# Reading the interface between an antibody and KhpA

The most distinctive residue in this site on the RNA-binding protein KhpA has no side chain. It is the glycine that ends the target sequence, and both chains of the starting antibody Fv reach it. Around it lie a sheet, helices and loops that mix nonpolar surface with charged side chains.

Target sequence: MDLLTFIVRELVTKPDEVSVKETNKGNTVIFELSVAPEDTGKIIGKNGKRAQAIRSIMKAKYAKSGKRVVVDILG

Starting antibody: VH: QVQLVQSGAEVKKPGASVKVSCKASGYTFTDGAMHWVRQAPGQGLEWVGWIDPKNGAAFYAQKFRGRVTMTRDTSISTAYMELSRLRSDDTAVYYCARLATVDDGKLRSYWGRGTLVTVSS VL: QAVLTQPPSVSGAPGQRVTISCTGSSSDFGADYIVHWYQQLPGTAPKLLIYGDDIRASGVPDRFSGSKSGTSASLAITGLQAEDEADYYCQSIVSSDATRVFGGGTQLTVL

Folding the sequences together gives this model.
């Protein structure tokens, strides 16, 4: 289980509906994240702060490689 | 070949509703969000909302909340956008689109040809 | 209401370089917000040109490039050709609710 899927499954009420598509394009890693409708607010969080924290964690994972990380919530 | 085939042009009176369809082919319909984007004559692009066809979750620009409903039928790979209580300023071309996707390692977008909705009395 | 600001028009002669700016506030889009670019040729649907500030979509010539510095994104077109005459839109994601916003668009005229 990849890191983003692991984090998101712990935050949502329907972990079996979490999907992540990872794509490498040049120096960028693109994650396309989908969750159940009722869980979208949990992933975004108040004023987007939880989504921001998730992106920071993913950026930290790739920091030494120098890759840029994009997390695209809901497609 | 990915295709998004939209329903035909519509003429509506103020206060009516319109439902535009978008039939997808050439990819797995549930693999990514379907966006709806409109463009009034001579104007710029305006994002209306999106639907995740996997689970039916839909999210709308604040301007359209309460008037727009996005649905899909996975058995026929078709997304729908319904806009109610139409006004003359809803006159626009309505596009369905996959705004940005990675398809077999290639970064692309796919757009329908658009559906002209004309609202006039 | 989140806004991406673009100049309404730019122009250039064949062979020249033009740039199109796109600016959004970090309060609306986040400090590290990402900008995508779309090209719309006359009478056609838009198409993705640049993803994630600087990644060219498949089939886009390398004379199109994107960059971002601080709060301002830029699309550059070098070796300007008549076929580049189009409308160009930036697009980003609102940080608070993941909704999308297009810029107002820039009409490029090739002189």
């Amino acid at each position: 289980m990849d890191l983003l899927t692991f984090i998101v499954r712990e935050l949502v009420t329907k972990p079996d509906e979490v999907s992540v598509k990872e794509t490498n394009k040049g120096n960028t890693v693109i994650f396309e994240l989908s969750v159940a409708p009722e869980d979208t607010g949990k992933i975004i969080g108040k004023n987007g702060k939880r989504a921001q924290a998730i992106r920071s964690i993913m950026k930290a994972k790739y920091a030494k490689s120098g890759k840029r990380v994009v997390v695209d919530i809901l497609g | 070949q990915v295709q998004l085939v939209q329903s035909g042009a519509e003429v509506k009176k103020p206060g009516a509703s319109v439902k535009v369809s978008c039939k997808a082919s050439g990819y797995t319909f549930t693999d990514g969000a379907m966006h709806w984007v409109r463009q009034a004559p001579g104007q710029g692009l305006e994002w209306v909302g999106w639907i995740d066809p996997k689970n039916g979750a839909a999210f709308y620009a604040q301007k359209f909340r309460g008037r727009v409903t996005m649905t899909r039928d996975t058995s026929i790979s078709t997304a729908y956008m319904e806009l109610s209580r139409l006004r003359s300023d809803d006159t626009a071309v309505y596009y369905c689109a996959r705004l940005a996707t990675v398809d077999d390692g290639k970064l692309r977008s796919y757009w329908g040809r658009g559906t002209l909705v004309t609202v006039s009395s | 209401q989140a806004v991406l600001t673009q100049p309404p028009s730019v122009s250039g002669a064949p062979g020249q370089r033009v740039t199109i700016s796109c600016t959004g506030s970090s309060s609306d889009f986040g400090a590290d917000y990402i900008v995508h670019w779309y090209q719309q040729l006359p009478g056609t649907a838009p198409k993705l040109l640049i993803y994630g500030d600087d990644i060219r979509a498949s089939g886009v010539p390398d004379r199109f490039s994107g960059s971002k510095s601080g709060t301002s994104a830029s699309l550059a077109i070098t070796g300007l050709q008549a076929e580049d005459e189009a409308d160009y839109y930036c697009q980003s994601i609102v940080s608070s609710d993941a909704t999308r916003v297009f810029g107002g668009g820039t009409q490029l005229t090739v002189l």

All structures and binding effects described here come from computation rather than measurement. Numbering runs sequentially along each chain, not by an antibody scheme. Each step makes one or more replacements in the incumbent, the best design so far, and is judged against it.

## The antibody's footprint on and around the sheet

What does heavy-chain V102T + light-chain S96R do? It is predicted to impair binding severely. In the incumbent, heavy-chain V102 in CDR-H3 rests against target T23 and hydrogen-bonds through its backbone to target K21, while light-chain S96 in CDR-L3 meets target N47. The variant has no reliable pose, so neither the more polar threonine nor the bulky, charged arginine can be singled out.

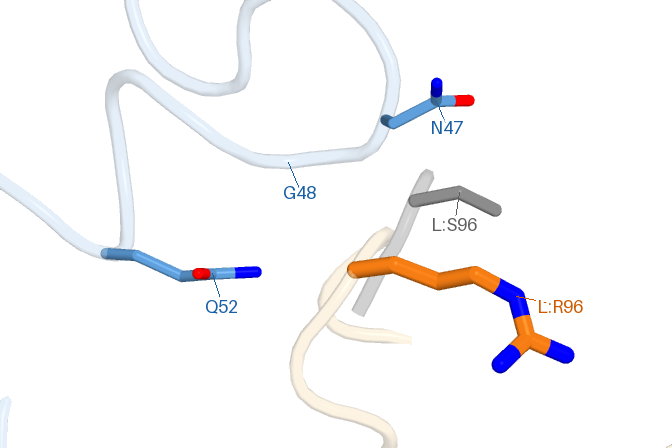
Light-chain S96R, with the old side chain in gray, the new one in orange, and target N47, G48 and Q52 in blue. Each close-up shows one of several predicted models, with close polar atoms joined by dashes; the text counts only contacts that most of the models share.

How does heavy-chain N55V fare in CDR-H2? It is inferior by the score. The asparagine hydrogen-bonds to the backbone of target V35 and lies against target P37. Valine's side chain cannot make that bond, a plausible cost, although the new complex is too uncertain to confirm it.

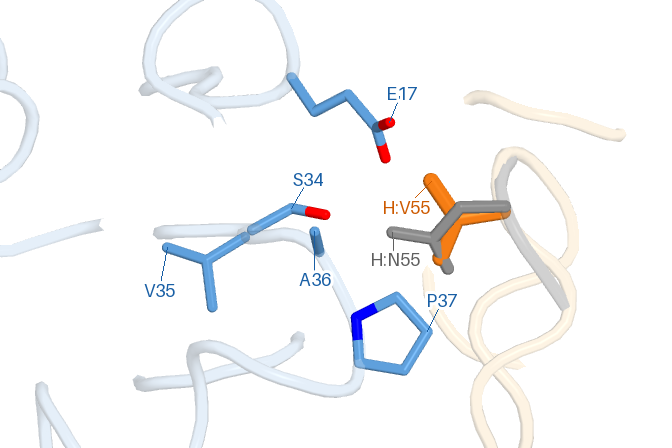
Heavy-chain N55V laid onto the earlier pose, near target E17, V35 and P37.

What about light-chain Y51F + D54E? The variant is expected to be a weaker binder. Light-chain Y51, a framework residue, covers target I30 and V70, and D54 in CDR-L2 grazes target R68. One replacement removes a hydroxyl and the other lengthens an acid. Both look conservative, yet together they leave the antibody without a dependable placement.

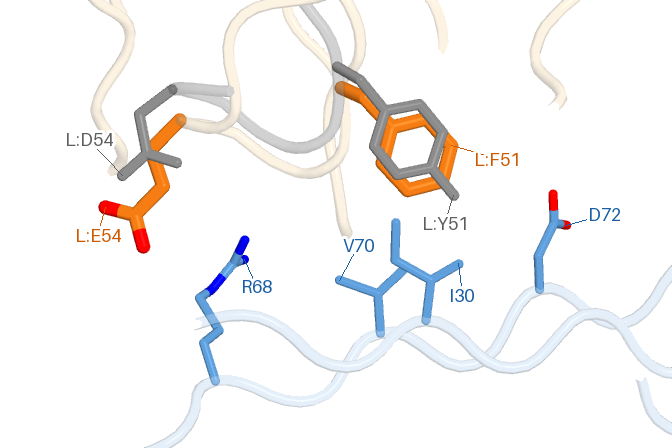
Light-chain Y51F + D54E beside target I30, R68, V70 and D72.

How does heavy-chain W50I + F59P + V102N compare? It is predicted to impair binding. In CDR-H2, W50 lies over target L74 and G75, and F59 over target T40 and L74. This step removes both rings and makes the CDR-H3 valine beside target T23 polar. Lost nonpolar packing is a reasonable guess, but no trustworthy pose emerges to test it.

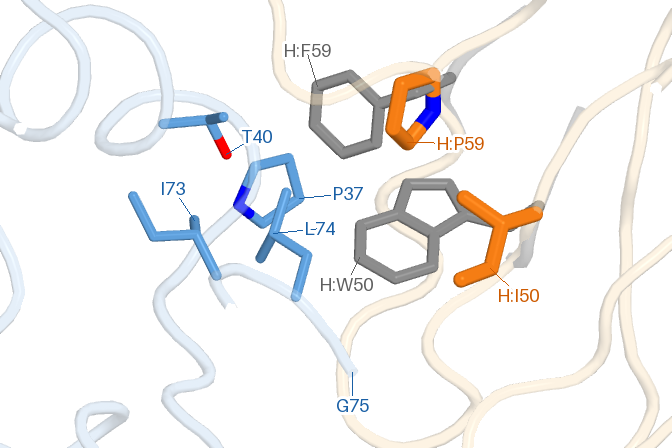
Heavy-chain W50I + F59P laid onto the earlier pose, with target P37, T40, L74 and G75.

What happens with light-chain S95I in CDR-L3? Predicted binding is about unchanged, and the incumbent stays. The serine only brushes target I44, N47 and G48, whereas isoleucine settles against target Q52. Elsewhere, heavy-chain N55 loses its hydrogen bond to the backbone of target V35, so a gain and a loss may cancel.

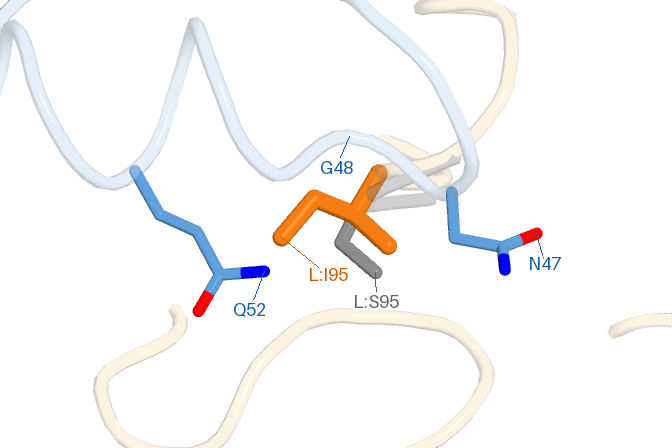
Light-chain S95I near target N47, G48 and Q52.

And light-chain I55T + D97W? This pair is inferior by the score. I55 in CDR-L2 leans on target T28, and D97 in CDR-L3 hardly reaches target I44. Threonine offers less nonpolar surface and tryptophan needs far more room, but with the binding geometry unresolved, either could be responsible.

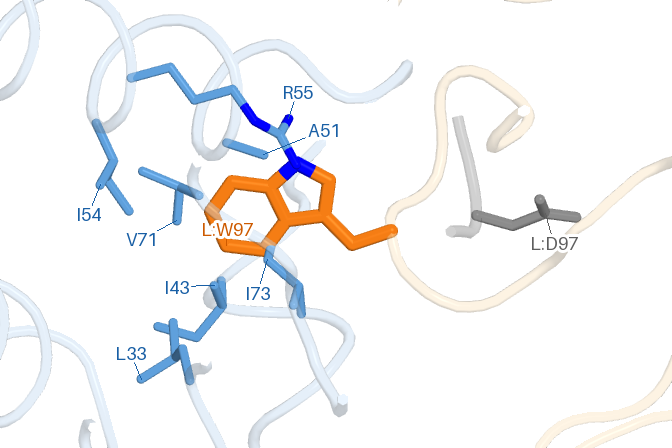
Light-chain D97W laid onto the earlier pose, among target I43, A51, I54, R55 and I73.

## CDR-H2 and the light-chain loops

What comes of heavy-chain A57G? It is predicted to improve binding, and the variant becomes the incumbent. Alanine's methyl group presses against target P37, which glycine only skims. Less contact does not itself explain the gain. Glycine may relieve crowding beside the rigid proline, or let CDR-H2 adopt a more comfortable backbone shape.

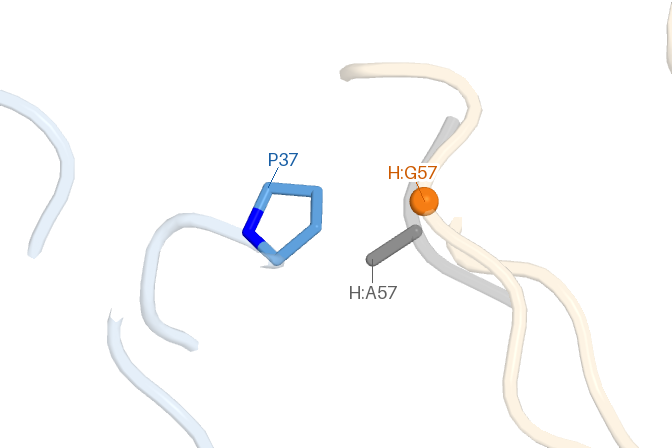
Heavy-chain A57G next to target P37.

How does light-chain S96A + R100K do in CDR-L3? It is expected to give a weaker binder. Alanine trades the serine's packing against target N47 for a hydrogen bond between its own backbone and that of target G48. Lysine keeps the arginine's salt bridge to target D72, but bonds to the target backbone at G75 instead of I73. Light-chain Y51 also comes off target V70, a loss that may outweigh these exchanges.

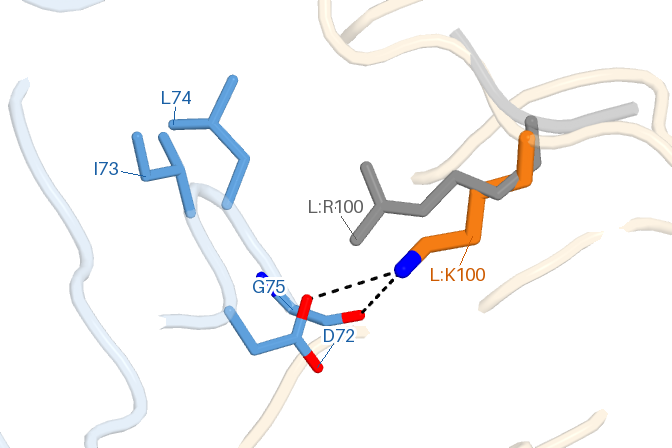
Light-chain R100K with target D72, I73, L74 and G75.

What if the same positions take light-chain S96L + R100I? The result is inferior by the score. Isoleucine can reproduce neither the arginine's salt bridge to target D72 nor its hydrogen bond to the backbone of target I73, and leucine adds bulk where serine met target N47. These remain possible causes, since the variant cannot be placed with confidence.

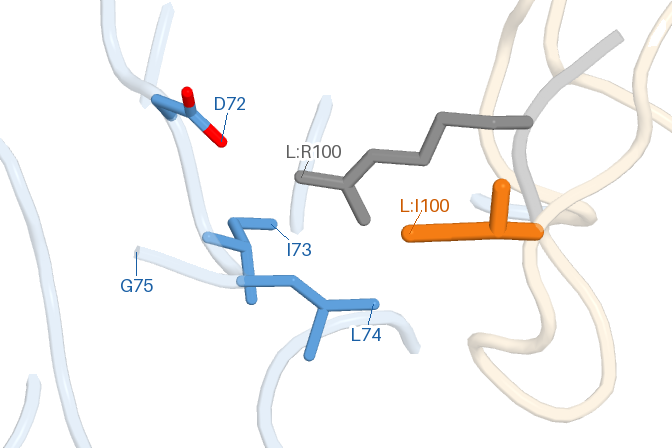
Light-chain R100I with target D72, I73, L74 and G75.

What is the effect of light-chain I55N alone? It is predicted to impair binding. Asparagine keeps the contact with target T28 and adds a hydrogen bond to it. Heavy-chain L107 also gains packing against target K25, and light-chain R100 a bond to the backbone of target G75. The added contacts do not explain the decline. The position may prefer a nonpolar side chain, which would also fit the earlier step containing threonine.

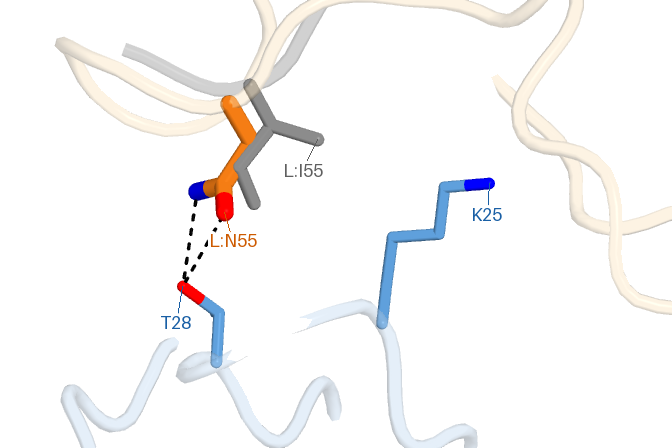
Light-chain I55N beside target K25 and T28.

Where does heavy-chain G57Q lead? To a design expected to be a weaker binder. Unlike glycine, glutamine lies firmly against target P37 and hydrogen-bonds to both that residue's backbone and target T40. Yet glycine has now outscored alanine and glutamine alike, suggesting that room or backbone freedom matters more here than extra contacts.

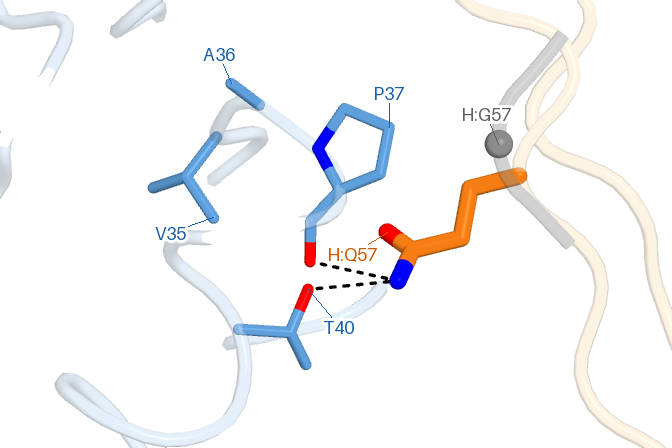
Heavy-chain G57Q with target V35, A36, P37 and T40.

## CDR-H3, CDR-L3 and the end of the target chain

What does heavy-chain L107P + light-chain R100K bring? It is superior by the score, and both replacements are carried forward. In CDR-H3, proline sits against target K25, which leucine scarcely reached. The light-chain lysine gives up the arginine's bonds to target D72 and I73, keeping only light contact with target I73 and G75.

The whole pose also shifts. Heavy-chain W50 leaves target L74 to lie against P37 and G75, hydrogen-bonding to the latter's backbone. Heavy-chain D52 loses its bond to target S34, and heavy-chain N55 its packing against target P37. Since R100K also appeared in a losing pair, the gain may depend on the proline or on the rearrangement as a whole.

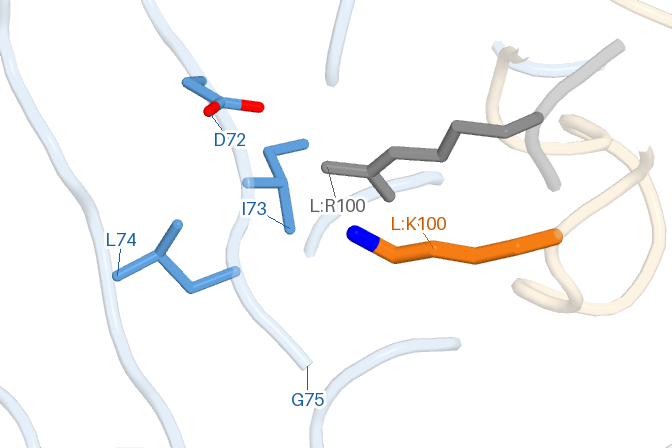
Light-chain R100K alongside target D72 through G75.

How does heavy-chain T101Y + light-chain K100N turn out? It is predicted to impair binding. Despite its size, the CDR-H3 tyrosine only grazes target E32, as threonine did. The shorter asparagine loses lysine's tenuous reach to target I73 and G75. Light-chain H36 also loses a hydrogen bond to target D72, and light-chain D54 its packing against target R68, so the cost may extend beyond the replaced residues.

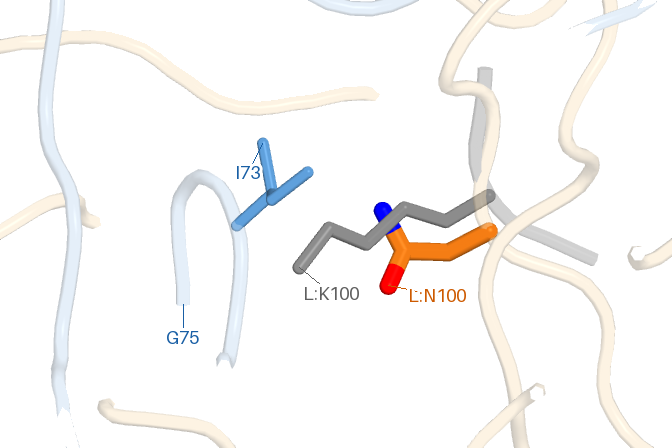
Light-chain K100N near target I73 and G75.

## The helix face and the neighboring strands

What follows from light-chain Y33E + S95I? The variant is expected to be a stronger binder and takes over as incumbent. In CDR-L1, a tyrosine with no lasting target contact becomes a glutamate that forms a salt bridge with target R55. Isoleucine turns the serine's glancing contacts with target N47 and G48 into packing, although light-chain H36 loses its bond to target D72. S95I alone was neutral earlier, which points toward the salt bridge, but that comparison predates the shift in pose.

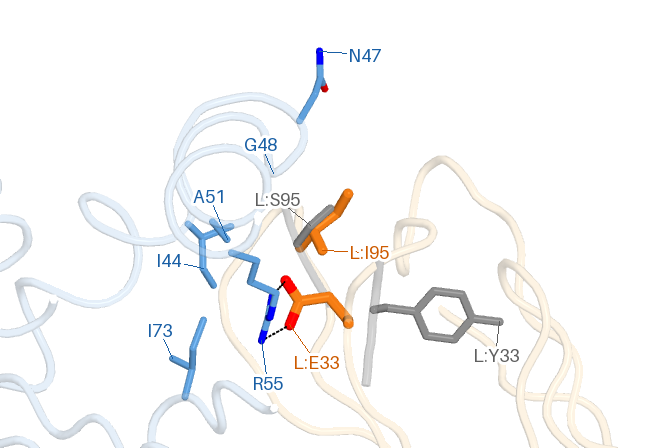
Light-chain Y33E + S95I with target I44, N47, G48 and R55.

What about light-chain D28K + V94D + T99G? The trio is predicted to improve binding, and all three are kept. None of these CDR-L1 and CDR-L3 positions holds a stable contact with the target, before or after. Nearby light-chain A98, however, now nestles against target I44. An indirect effect on loop shape is plausible, though no single replacement can take the credit.

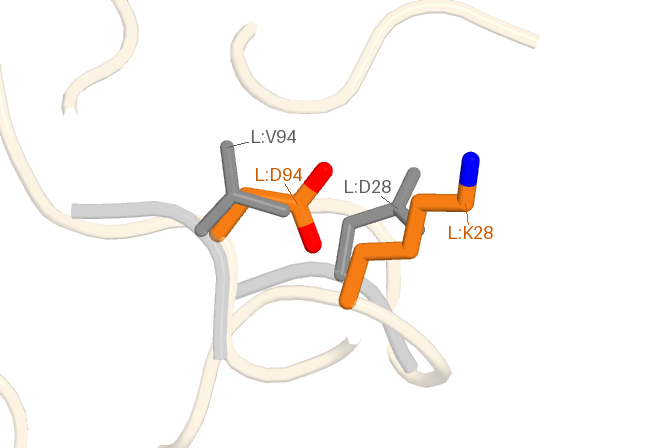
Light-chain D28K + V94D, with no target residue close enough to be drawn.

How does heavy-chain A100V + light-chain E33F compare? It is far inferior by the score. In CDR-H3, valine stays in faint contact with target D72 and L74 and loses alanine's slight touch on target E32. Phenylalanine gives up the salt bridge to target R55 and finds no substitute. Light-chain I34 and A98 also come away from target V70 and I44, respectively. This fits a role for the acid, though the larger valine may contribute to the loss.

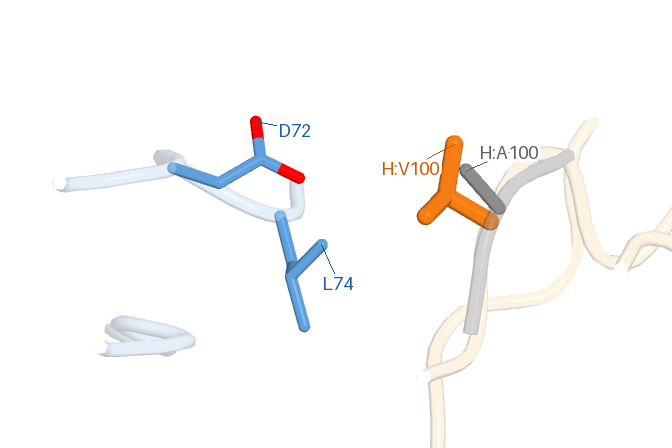
Heavy-chain A100V beside target D72 and L74.

What does heavy-chain H35Y + light-chain D54W do? It is expected to make a much weaker binder. H35 in CDR-H1 sits against target G75, while light-chain D54 lies along target R68 and forms a salt bridge with it. Tyrosine could crowd the target's chain end, and tryptophan cannot supply the negative charge. The modelled complex is too doubtful to separate these possibilities.

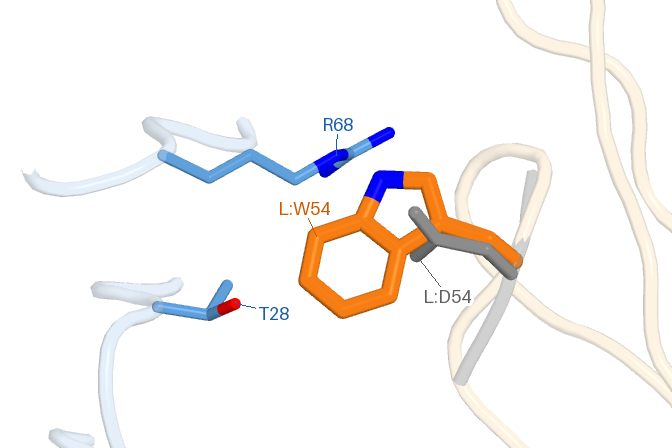
Light-chain D54W laid onto the earlier pose, near target T28 and R68.

And light-chain I34W in CDR-L1? It is predicted to impair binding sharply. Isoleucine fits against target V70 and D72. Tryptophan touches target R55, V70 and V71 and hydrogen-bonds to the V71 backbone, but no longer rests on D72. These contacts do not account for so large a drop; the big ring may disturb the close fit between the loop and the target.

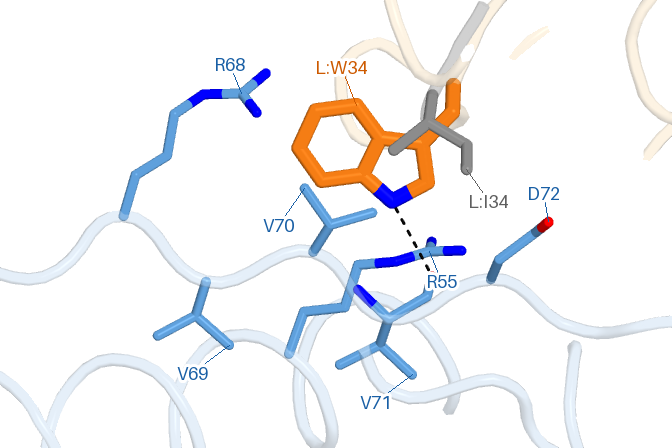
Light-chain I34W among target R55, V70, V71 and D72.

## The interface as a whole

The best design carries heavy-chain A57G + L107P and light-chain D28K + Y33E + V94D + S95I + T99G + R100K. It is far superior to the start by the score, and its interface is predicted with confidence.

Final antibody: VH: QVQLVQSGAEVKKPGASVKVSCKASGYTFTDGAMHWVRQAPGQGLEWVGWIDPKNGGAFYAQKFRGRVTMTRDTSISTAYMELSRLRSDDTAVYYCARLATVDDGKPRSYWGRGTLVTVSS VL: QAVLTQPPSVSGAPGQRVTISCTGSSSKFGADEIVHWYQQLPGTAPKLLIYGDDIRASGVPDRFSGSKSGTSASLAITGLQAEDEADYYCQSIDISDAGKVFGGGTQLTVL

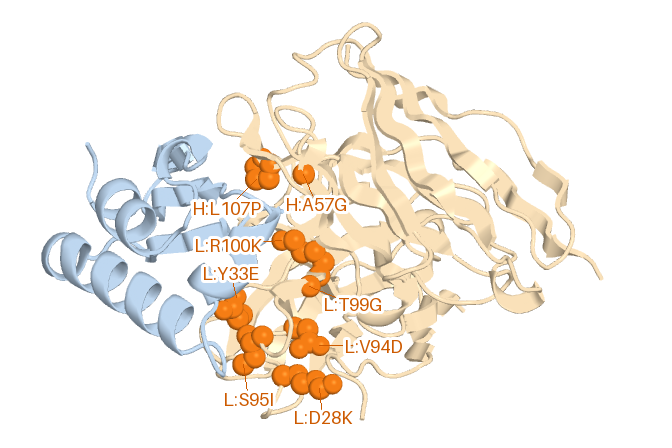
The final complex, with the target in pale blue, the antibody in pale orange, and side chains that differ from the start as orange spheres.

The predictions favor acids opposite KhpA's basic side chains. Light-chain E33 pairs with target R55, light-chain D32 with target K59, and light-chain D53 and D54 with target R68. Beside these, they favor moderately sized nonpolar residues: light-chain I34 on target V70, light-chain I55 on target K25 and I30, and light-chain I93, I95 and A98 around target I44.

At the terminal glycine, target G75, the favored design uses heavy-chain A33, H35 and W50 together with light-chain K100. Heavy-chain W50 and F59 lay aromatic rings against target P37, while nearby heavy-chain position 57 does best as glycine and position 55 as a hydrogen-bonding asparagine. On the sheet, heavy-chain V102 combines packing with backbone hydrogen bonds to target K21 and E32, and light-chain Y51 bonds to target D72. Many of these positions were changed only in groups or not at all, so their individual importance is inferred.

The predictions argue against large aromatics at light-chain position 34 or in place of the paired acids, polar residues at light-chain position 55, and added bulk at heavy-chain position 57. An extra hydrogen bond is not enough to recommend a replacement here: the modelled interface favors matched charges and side chains that fit the room available.